User: The target is a bacterial CN hydrolase domain-containing protein: MAIALTYLESWDGAPRNTLSLIDRHGRLVLTYAKVHTCVFDLPETALTPGEGFEVCALDTAVGEVMTGAMICYDREFPESARALMLAGAEIVLTPNACELEINRLSQFRSRAGENMTGMAMANYAGPGWGHSVAHDGIAFAGGRSRDTLVVEAGEAAGVYPAVFDLEALRDYRRRETWGDAFRRPAAYRGLTGREVREPFVRLGPEGGPVPGRSLP

The starting design is a 63-residue minibinder: MDIAEAVRRIVKKVRKLAREVRKERGEDEDDKKFRIWLVFGLPEEAAKIALDNEENEEKKKKD

Here is the predicted structure of the unmutated complex.
Amino acid sequence: MAIALTYLESWDGAPRNTLSLIDRHGRLVLTYAKVHTCVFDLPETALTPGEGFEVCALDTAVGEVMTGAMICYDREFPESARALMLAGAEIVLTPNACELEINRLSQFRSRAGENMTGMAMANYAGPGWGHSVAHDGIAFAGGRSRDTLVVEAGEAAGVYPAVFDLEALRDYRRRETWGDAFRRPAAYRGLTGREVREPFVRLGPEGGPVPGRSLP
Amino acid sequence: MDIAEAVRRIVKKVRKLAREVRKERGEDEDDKKFRIWLVFGLPEEAAKIALDNEENEEKKKKD
């Protein structure tokens, strides 16, 4: 059995919010540091952000599964899941620690669908929490819409299986038109822009605006 | 306890819980499908939570 673990990783200056994926042979095959830290809130404003999204070939009983990760607030940016899909991810692991309400659940469904990618999110359990969820990213089969939902937990703590058909996903990617095949990158210049435009404001951990309009 | 031992304990516990869930659902252990098991917590906390969940899940099923 492979396992993904999150922890505070020691780093030069300030620690990172980090995920390690350990394969069924006990090998460390992915180390990911959260790219989108909550710089507007303590304690995350004190963390060192990760520098990019990466994918590994995870050895499994069904062969190699291209696996990546994004952490909590990373999910709020469509760029995170898209970068993972473009790096070859078939499965994206998403550790999370927030309320999962209708908007965030719908958002995660959309991340899986638009990227034609399997996605699984583990959240804390208990009242006001829960809703750990997985989507297989296969929104159409036989010319018909289908629900991509694999599993959604309630608030109870536990172990919830999510089952993925990787060959069906790969076949879906070959025959349908979402994901990578019909992107127009030349039109996307604004996605890498560093200027924050009004009325958007960068907030600090004390709730006031941060000086300047430039993104890091 | 070191991190490697904590990881081994969590994996052992999750395997046990995963077998019990599959047995309850009537799933074959020889099924070759790719599965992700959604489990909560840090290495040591996840092991503690998994142990607590095992006891609670068994009580719920027996009740």

What is the site like?

Model: It is largely hydrophobic, made of the target's N-terminal strands, the strand from Gly158 to Val163, and neighboring strands and loops. Every structure and outcome here is a computer prediction, with nothing measured. Each step is compared with the reference, the best design so far.

User: What does E57L do to the starting design?

Model: The binder's Glu57 lies in a loop, and its contacts are unknown because the starting design has no reliable pose. The calculation is indifferent to leucine here. The pose stays uncertain, and the reference stands.

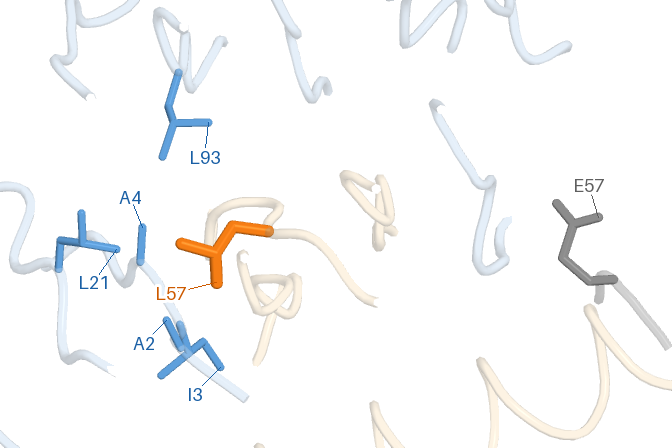
E57L near target Ile3, Leu21 and Leu93, with the old binder overlaid on the new pose, the old side chain gray, the new one orange and target residues blue. Each close-up shows one of several predicted models, with close polar atoms joined by dashes; the text goes by what most predictions agree on, which may be fewer bonds.

User: What about A4Q, R25L and E57D together?

Model: Binder residues Ala4 and Arg25 are in the helix, and like Glu57 they have no assignable partners. Predicted binding stays about level. The binder still finds no dependable placement, so none is kept.

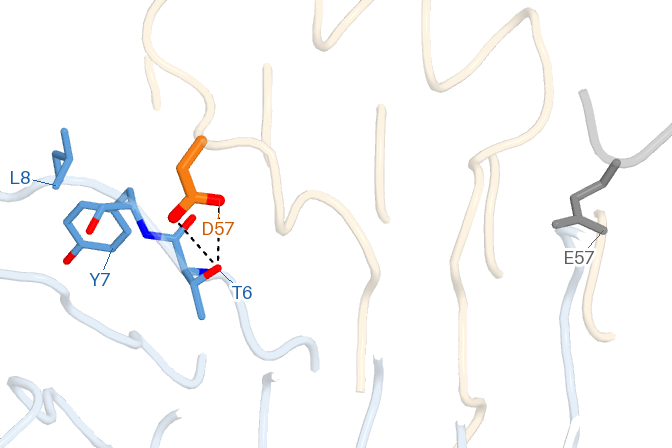
E57D near target Thr6, Tyr7 and Leu8, with the old binder superimposed on the new pose.

User: And F34Y?

Model: The binder's Phe34 sits in the loop before its first strand, also without known contacts. Tyrosine is disfavored by the calculation and dropped. With neither pose trustworthy, contacts cannot explain why.

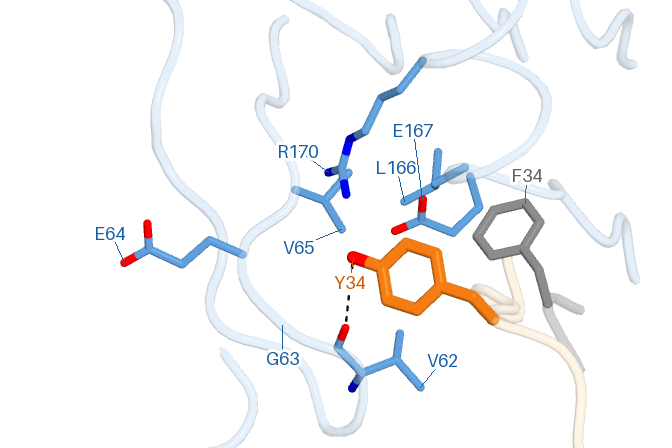
F34Y near target Val62, Val65 and Leu166, with the old binder overlaid on the new pose.

User: What happens with V7A?

Model: Val7 belongs to the binder's helix, its partners likewise undefined. The replacement is predicted to stabilize the complex and becomes the reference. A credible pose appears, with Ala7 against target Ile22. The smaller side chain may let the helix settle closer to this hydrophobic surface.

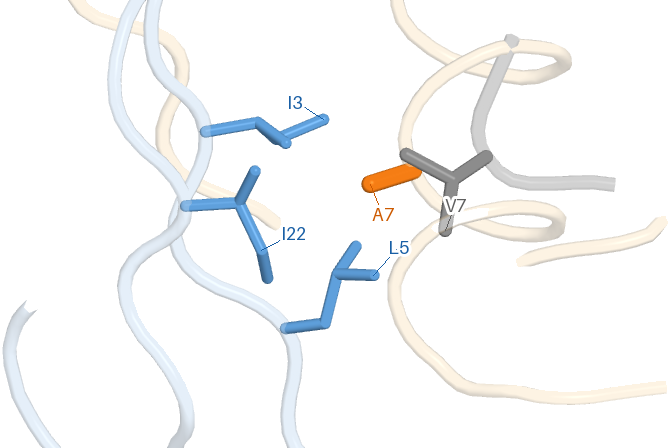
V7A with target Ile3, Leu5 and Ile22.

User: How do A6E, K33E and A50L fare as a set?

Model: In the binder, helix residue Ala6 grazes target Leu5, loop residue Lys33 rests on target Val163, and Ala50 in the second strand has no consistent partner. The set is predicted to weaken binding and is discarded. The pose becomes uncertain again. Negative charge near hydrophobic residues could be responsible, but no single replacement can be blamed.

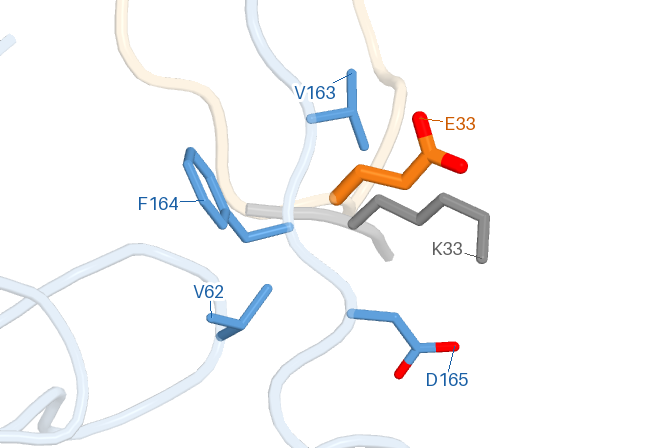
K33E with target Val62, Val163, Phe164 and Asp165.

User: What about L38F?

Model: Leu38, in the binder's first strand, lies against target Ala120, Ser132 and Val133, and makes a backbone hydrogen bond with Tyr160. The replacement is predicted to be harmless, with no gain, so leucine stays. Phenylalanine keeps those contacts and also reaches target Met121, Ala122, Ala134, Val151 and the body of Tyr160, while binder Phe34 loses target Val62. The pocket apparently accepts a larger hydrophobic group without rewarding it.

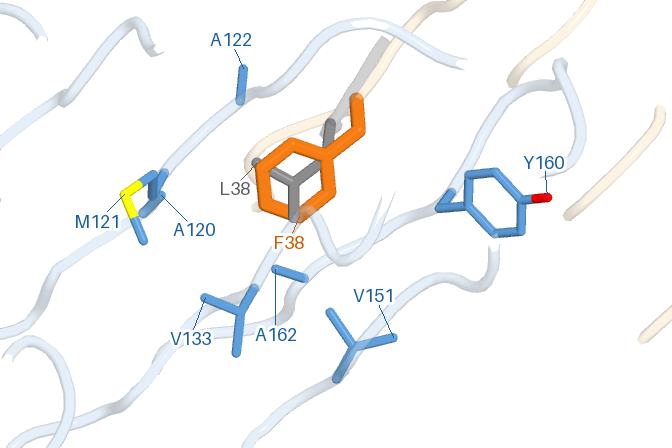
L38F with target Ala120, Met121, Val133, Val151 and Tyr160.

User: And V14P, L38Q and L51Y?

Model: The binder's Val14 touches target Met1 from the helix, Leu38 occupies that pocket, and Leu51 in the second strand has no regular contact. The combination is predicted to destabilize the complex and is set aside. No reliable pose remains. Proline tends to break helices, and glutamine is polar for that pocket, though their effects cannot be separated from each other or from the tyrosine's.

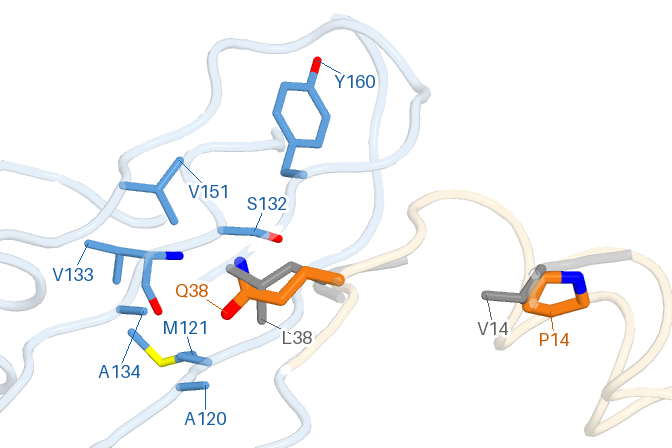
L38Q, made alongside V14P, with target Ala120, Ser132, Val133 and Tyr160.

User: What does F40Q do?

Model: Phe40 ends the binder's first strand. It contacts target Asn123, Tyr124, Ala125, Ser132, Ala153, Ala156 and Tyr160, and its backbone bonds to Gly158. Glutamine is predicted to strengthen binding greatly, giving a new reference.

Gln40 keeps the Gly158 bond and nestles against target Ala125, Gly130, Ser132 and Tyr160. It adds hydrogen bonds to the backbone of His131, Ser132, Gly154 and Ala156, and to the Ser132 side chain. These loops seem to offer polar groups that an amide can satisfy and a phenyl ring cannot.

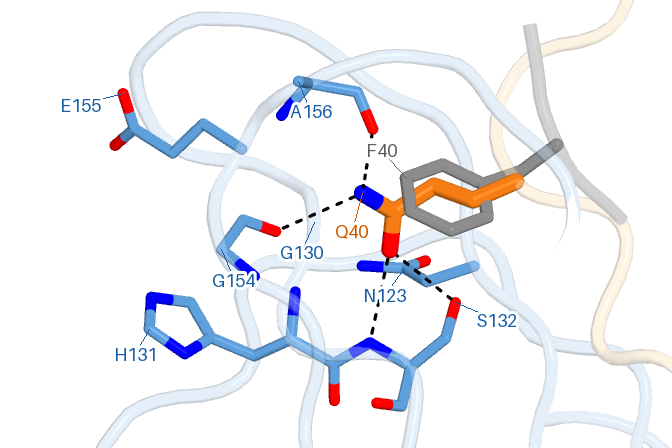
F40Q with target His131, Ser132, Gly154 and Ala156.

User: And K60H?

Model: Lys60, in the binder's tail, has no lasting contact with the target. The replacement is predicted to be neutral and is not kept. Histidine finds no partner either, which probably explains it.

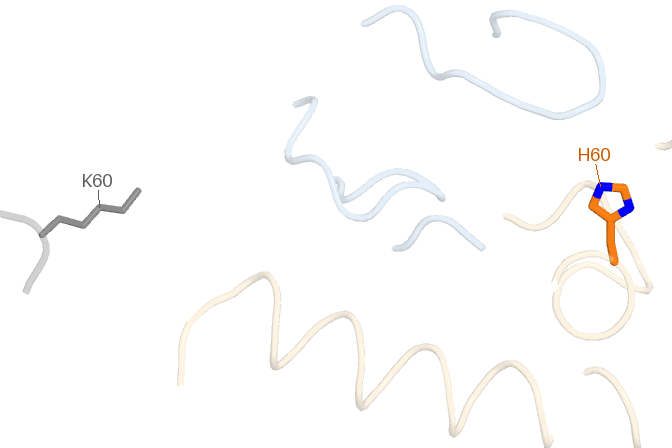
K60H, with the old binder overlaid on the new pose and no target residue near enough to draw.

User: What about Q40Y?

Model: The binder's Gln40 holds the hydrogen bond network just described. Tyrosine is predicted to be harmful, so glutamine remains. The ring spreads over target residues including Asn123, Tyr124 and Ala153, and binder Trp37 gains target Tyr160. The bonds to Gly154 and Gly158 survive, but those to His131, Ser132 and Ala156 vanish. As with phenylalanine, aromatic packing seems a poor substitute for that network.

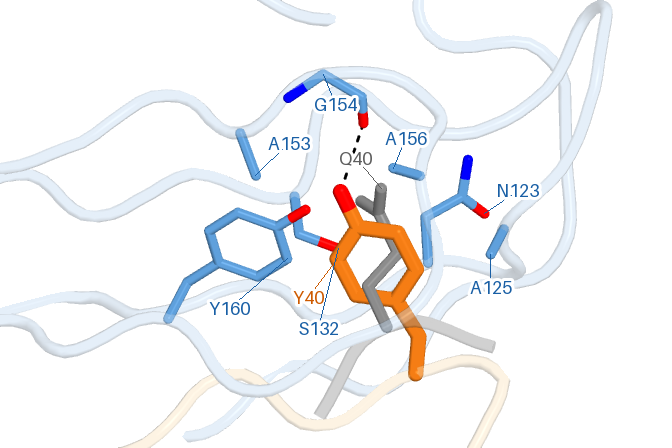
Q40Y with target Asn123, Ser132, Gly154, Ala156 and Tyr160.

User: How does V39E fare?

Model: Val39, in the binder's first strand, leans on target Val159. Glutamate is strongly disfavored by the calculation and rejected. It still touches Val159, and binder Leu38 even gains target Met121 and Ala122, while binder Ala47 gains Tyr124. The likely cost is chemical: a charge now faces a hydrophobic side chain, and glutamate suits a strand less well than valine.

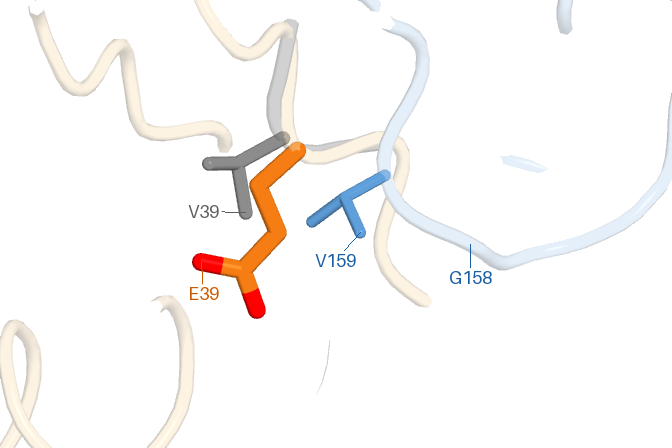
V39E with target Gly158 and Val159.

User: And E57R?

Model: In the current reference, binder Glu57 has no persistent partner. Reversing its charge leaves predicted binding essentially unchanged, and the reference stands. Arginine also stays unengaged, consistent with the indifference to leucine and aspartate earlier.

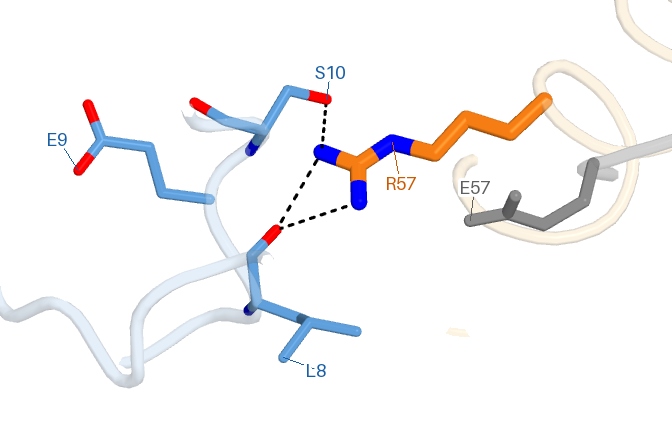
E57R near target Leu8, Glu9 and Ser10, with the old binder superimposed on the new pose.

User: What happens with F34L?

Model: Binder Phe34 now sits among target Thr60, Val62, Val65, Ile91, Phe164 and Leu166, with a backbone bond to Phe164. Leucine is predicted to be harmless but no better, so phenylalanine stays. Leu34 keeps the bond but gives up packing with Ile91 and Phe164. Meanwhile binder Lys33 gains target Asp165, and binder Leu51 gains target Leu58. A smaller hydrophobic side chain appears sufficient.

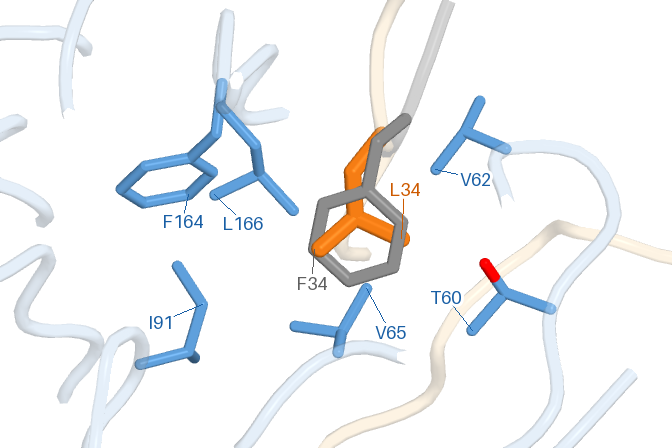
F34L with target Thr60, Val62, Val65, Ile91, Phe164 and Leu166.

User: What about A4Q, A6L and A47Q together?

Model: On the binder, helix residue Ala4 and loop residue Ala47 lack steady partners, while Ala6 only brushes target Leu5. The trio is predicted to be helpful and becomes the reference.

Gln4 bonds to the backbone of target Gly26 and rests on Leu28, whereas Leu6 makes no stable contact. Gln47 fits against target Thr6, Pro95 and Tyr124, pairs backbones with Thr6, and bonds to the backbone of Asn96 and Ala122. Nearby, binder Glu45 gains a backbone bond to target Tyr124, binder Lys48 meets target Ile3, and binder Ile49 meets target Pro95. The glutamines plausibly anchor both regions, but no replacement is isolated, and A4Q also appeared in an earlier neutral set.

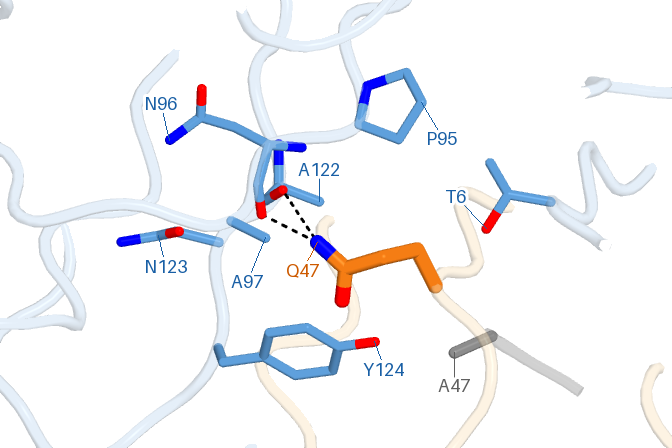
A47Q with target Thr6, Pro95, Asn96, Ala122 and Tyr124, with the old binder overlaid on the new pose.

User: And R25W?

Model: Arg25, late in the binder's helix, lies against target Pro161. Tryptophan is predicted to weaken binding sharply and is not adopted. It still touches Pro161, while binder Phe34 gains packing on target Phe164 and binder Ile49 loses target Pro95. These small shifts do not explain so large a drop, though the ring's bulk or the lost charge may matter.

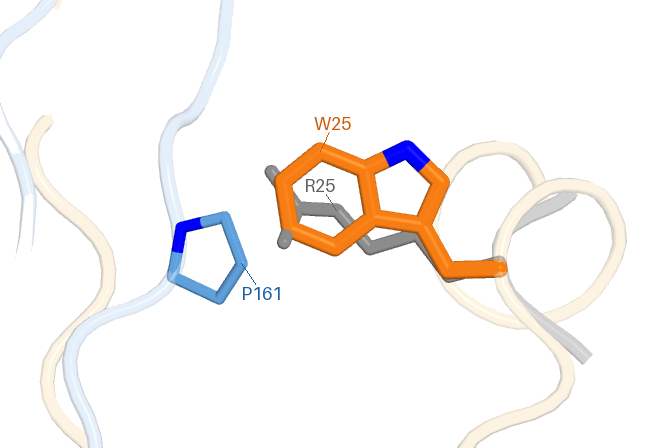
R25W with target Pro161.

User: Which design comes out best?

Model: The one carrying A4Q, A6L, V7A, F40Q and A47Q. It has a confidently modelled interface and is predicted to bind far better than the start: MDIQELARRIVKKVRKLAREVRKERGEDEDDKKFRIWLVQGLPEEAQKIALDNEENEEKKKKD

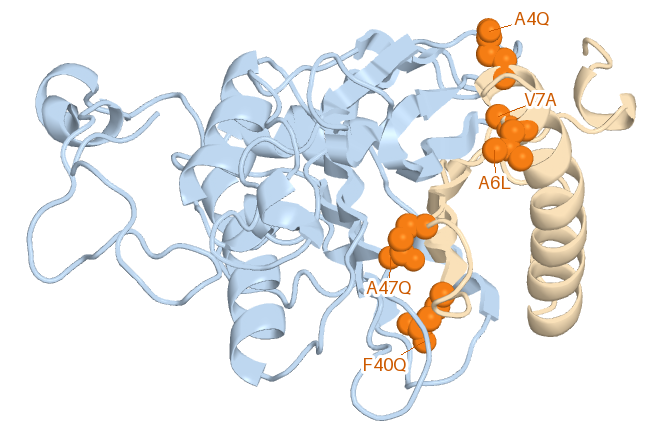
The whole final complex, with the target pale blue, the binder pale orange and the side chains that differ from the start as orange spheres.

User: What does this target want from a binder?

Model: The predictions favor a binder that pairs backbones on two sides. Binder positions 34, 36, 38 and 40 bond to target Phe164, Ala162, Tyr160 and Gly158, while positions 47, 49 and 51 bond to target Thr6, Ala4 and Ala2. The helix adds packing against target Met1, Ile3, Leu5, Ile22 and Pro161.

Among binder side chains, the clearest preferences are glutamine at 40, for the backbone groups of the target's loops, and a small alanine at 7. Hydrophobic residues suit 34 and 38, where leucine and phenylalanine do about equally well, and valine suits 39. Glutamines at 4 and 47 are favored as part of a group that includes Leu6. Positions 57 and 60 seem to matter little.

The calculations argue against aromatic rings at 40, glutamate at 39 and tryptophan at 25. Tyrosine at 34 looks unfavorable too, though only in an uncertain pose. Proline in the helix and a polar residue at 38 are suspect, but were only tried in combination.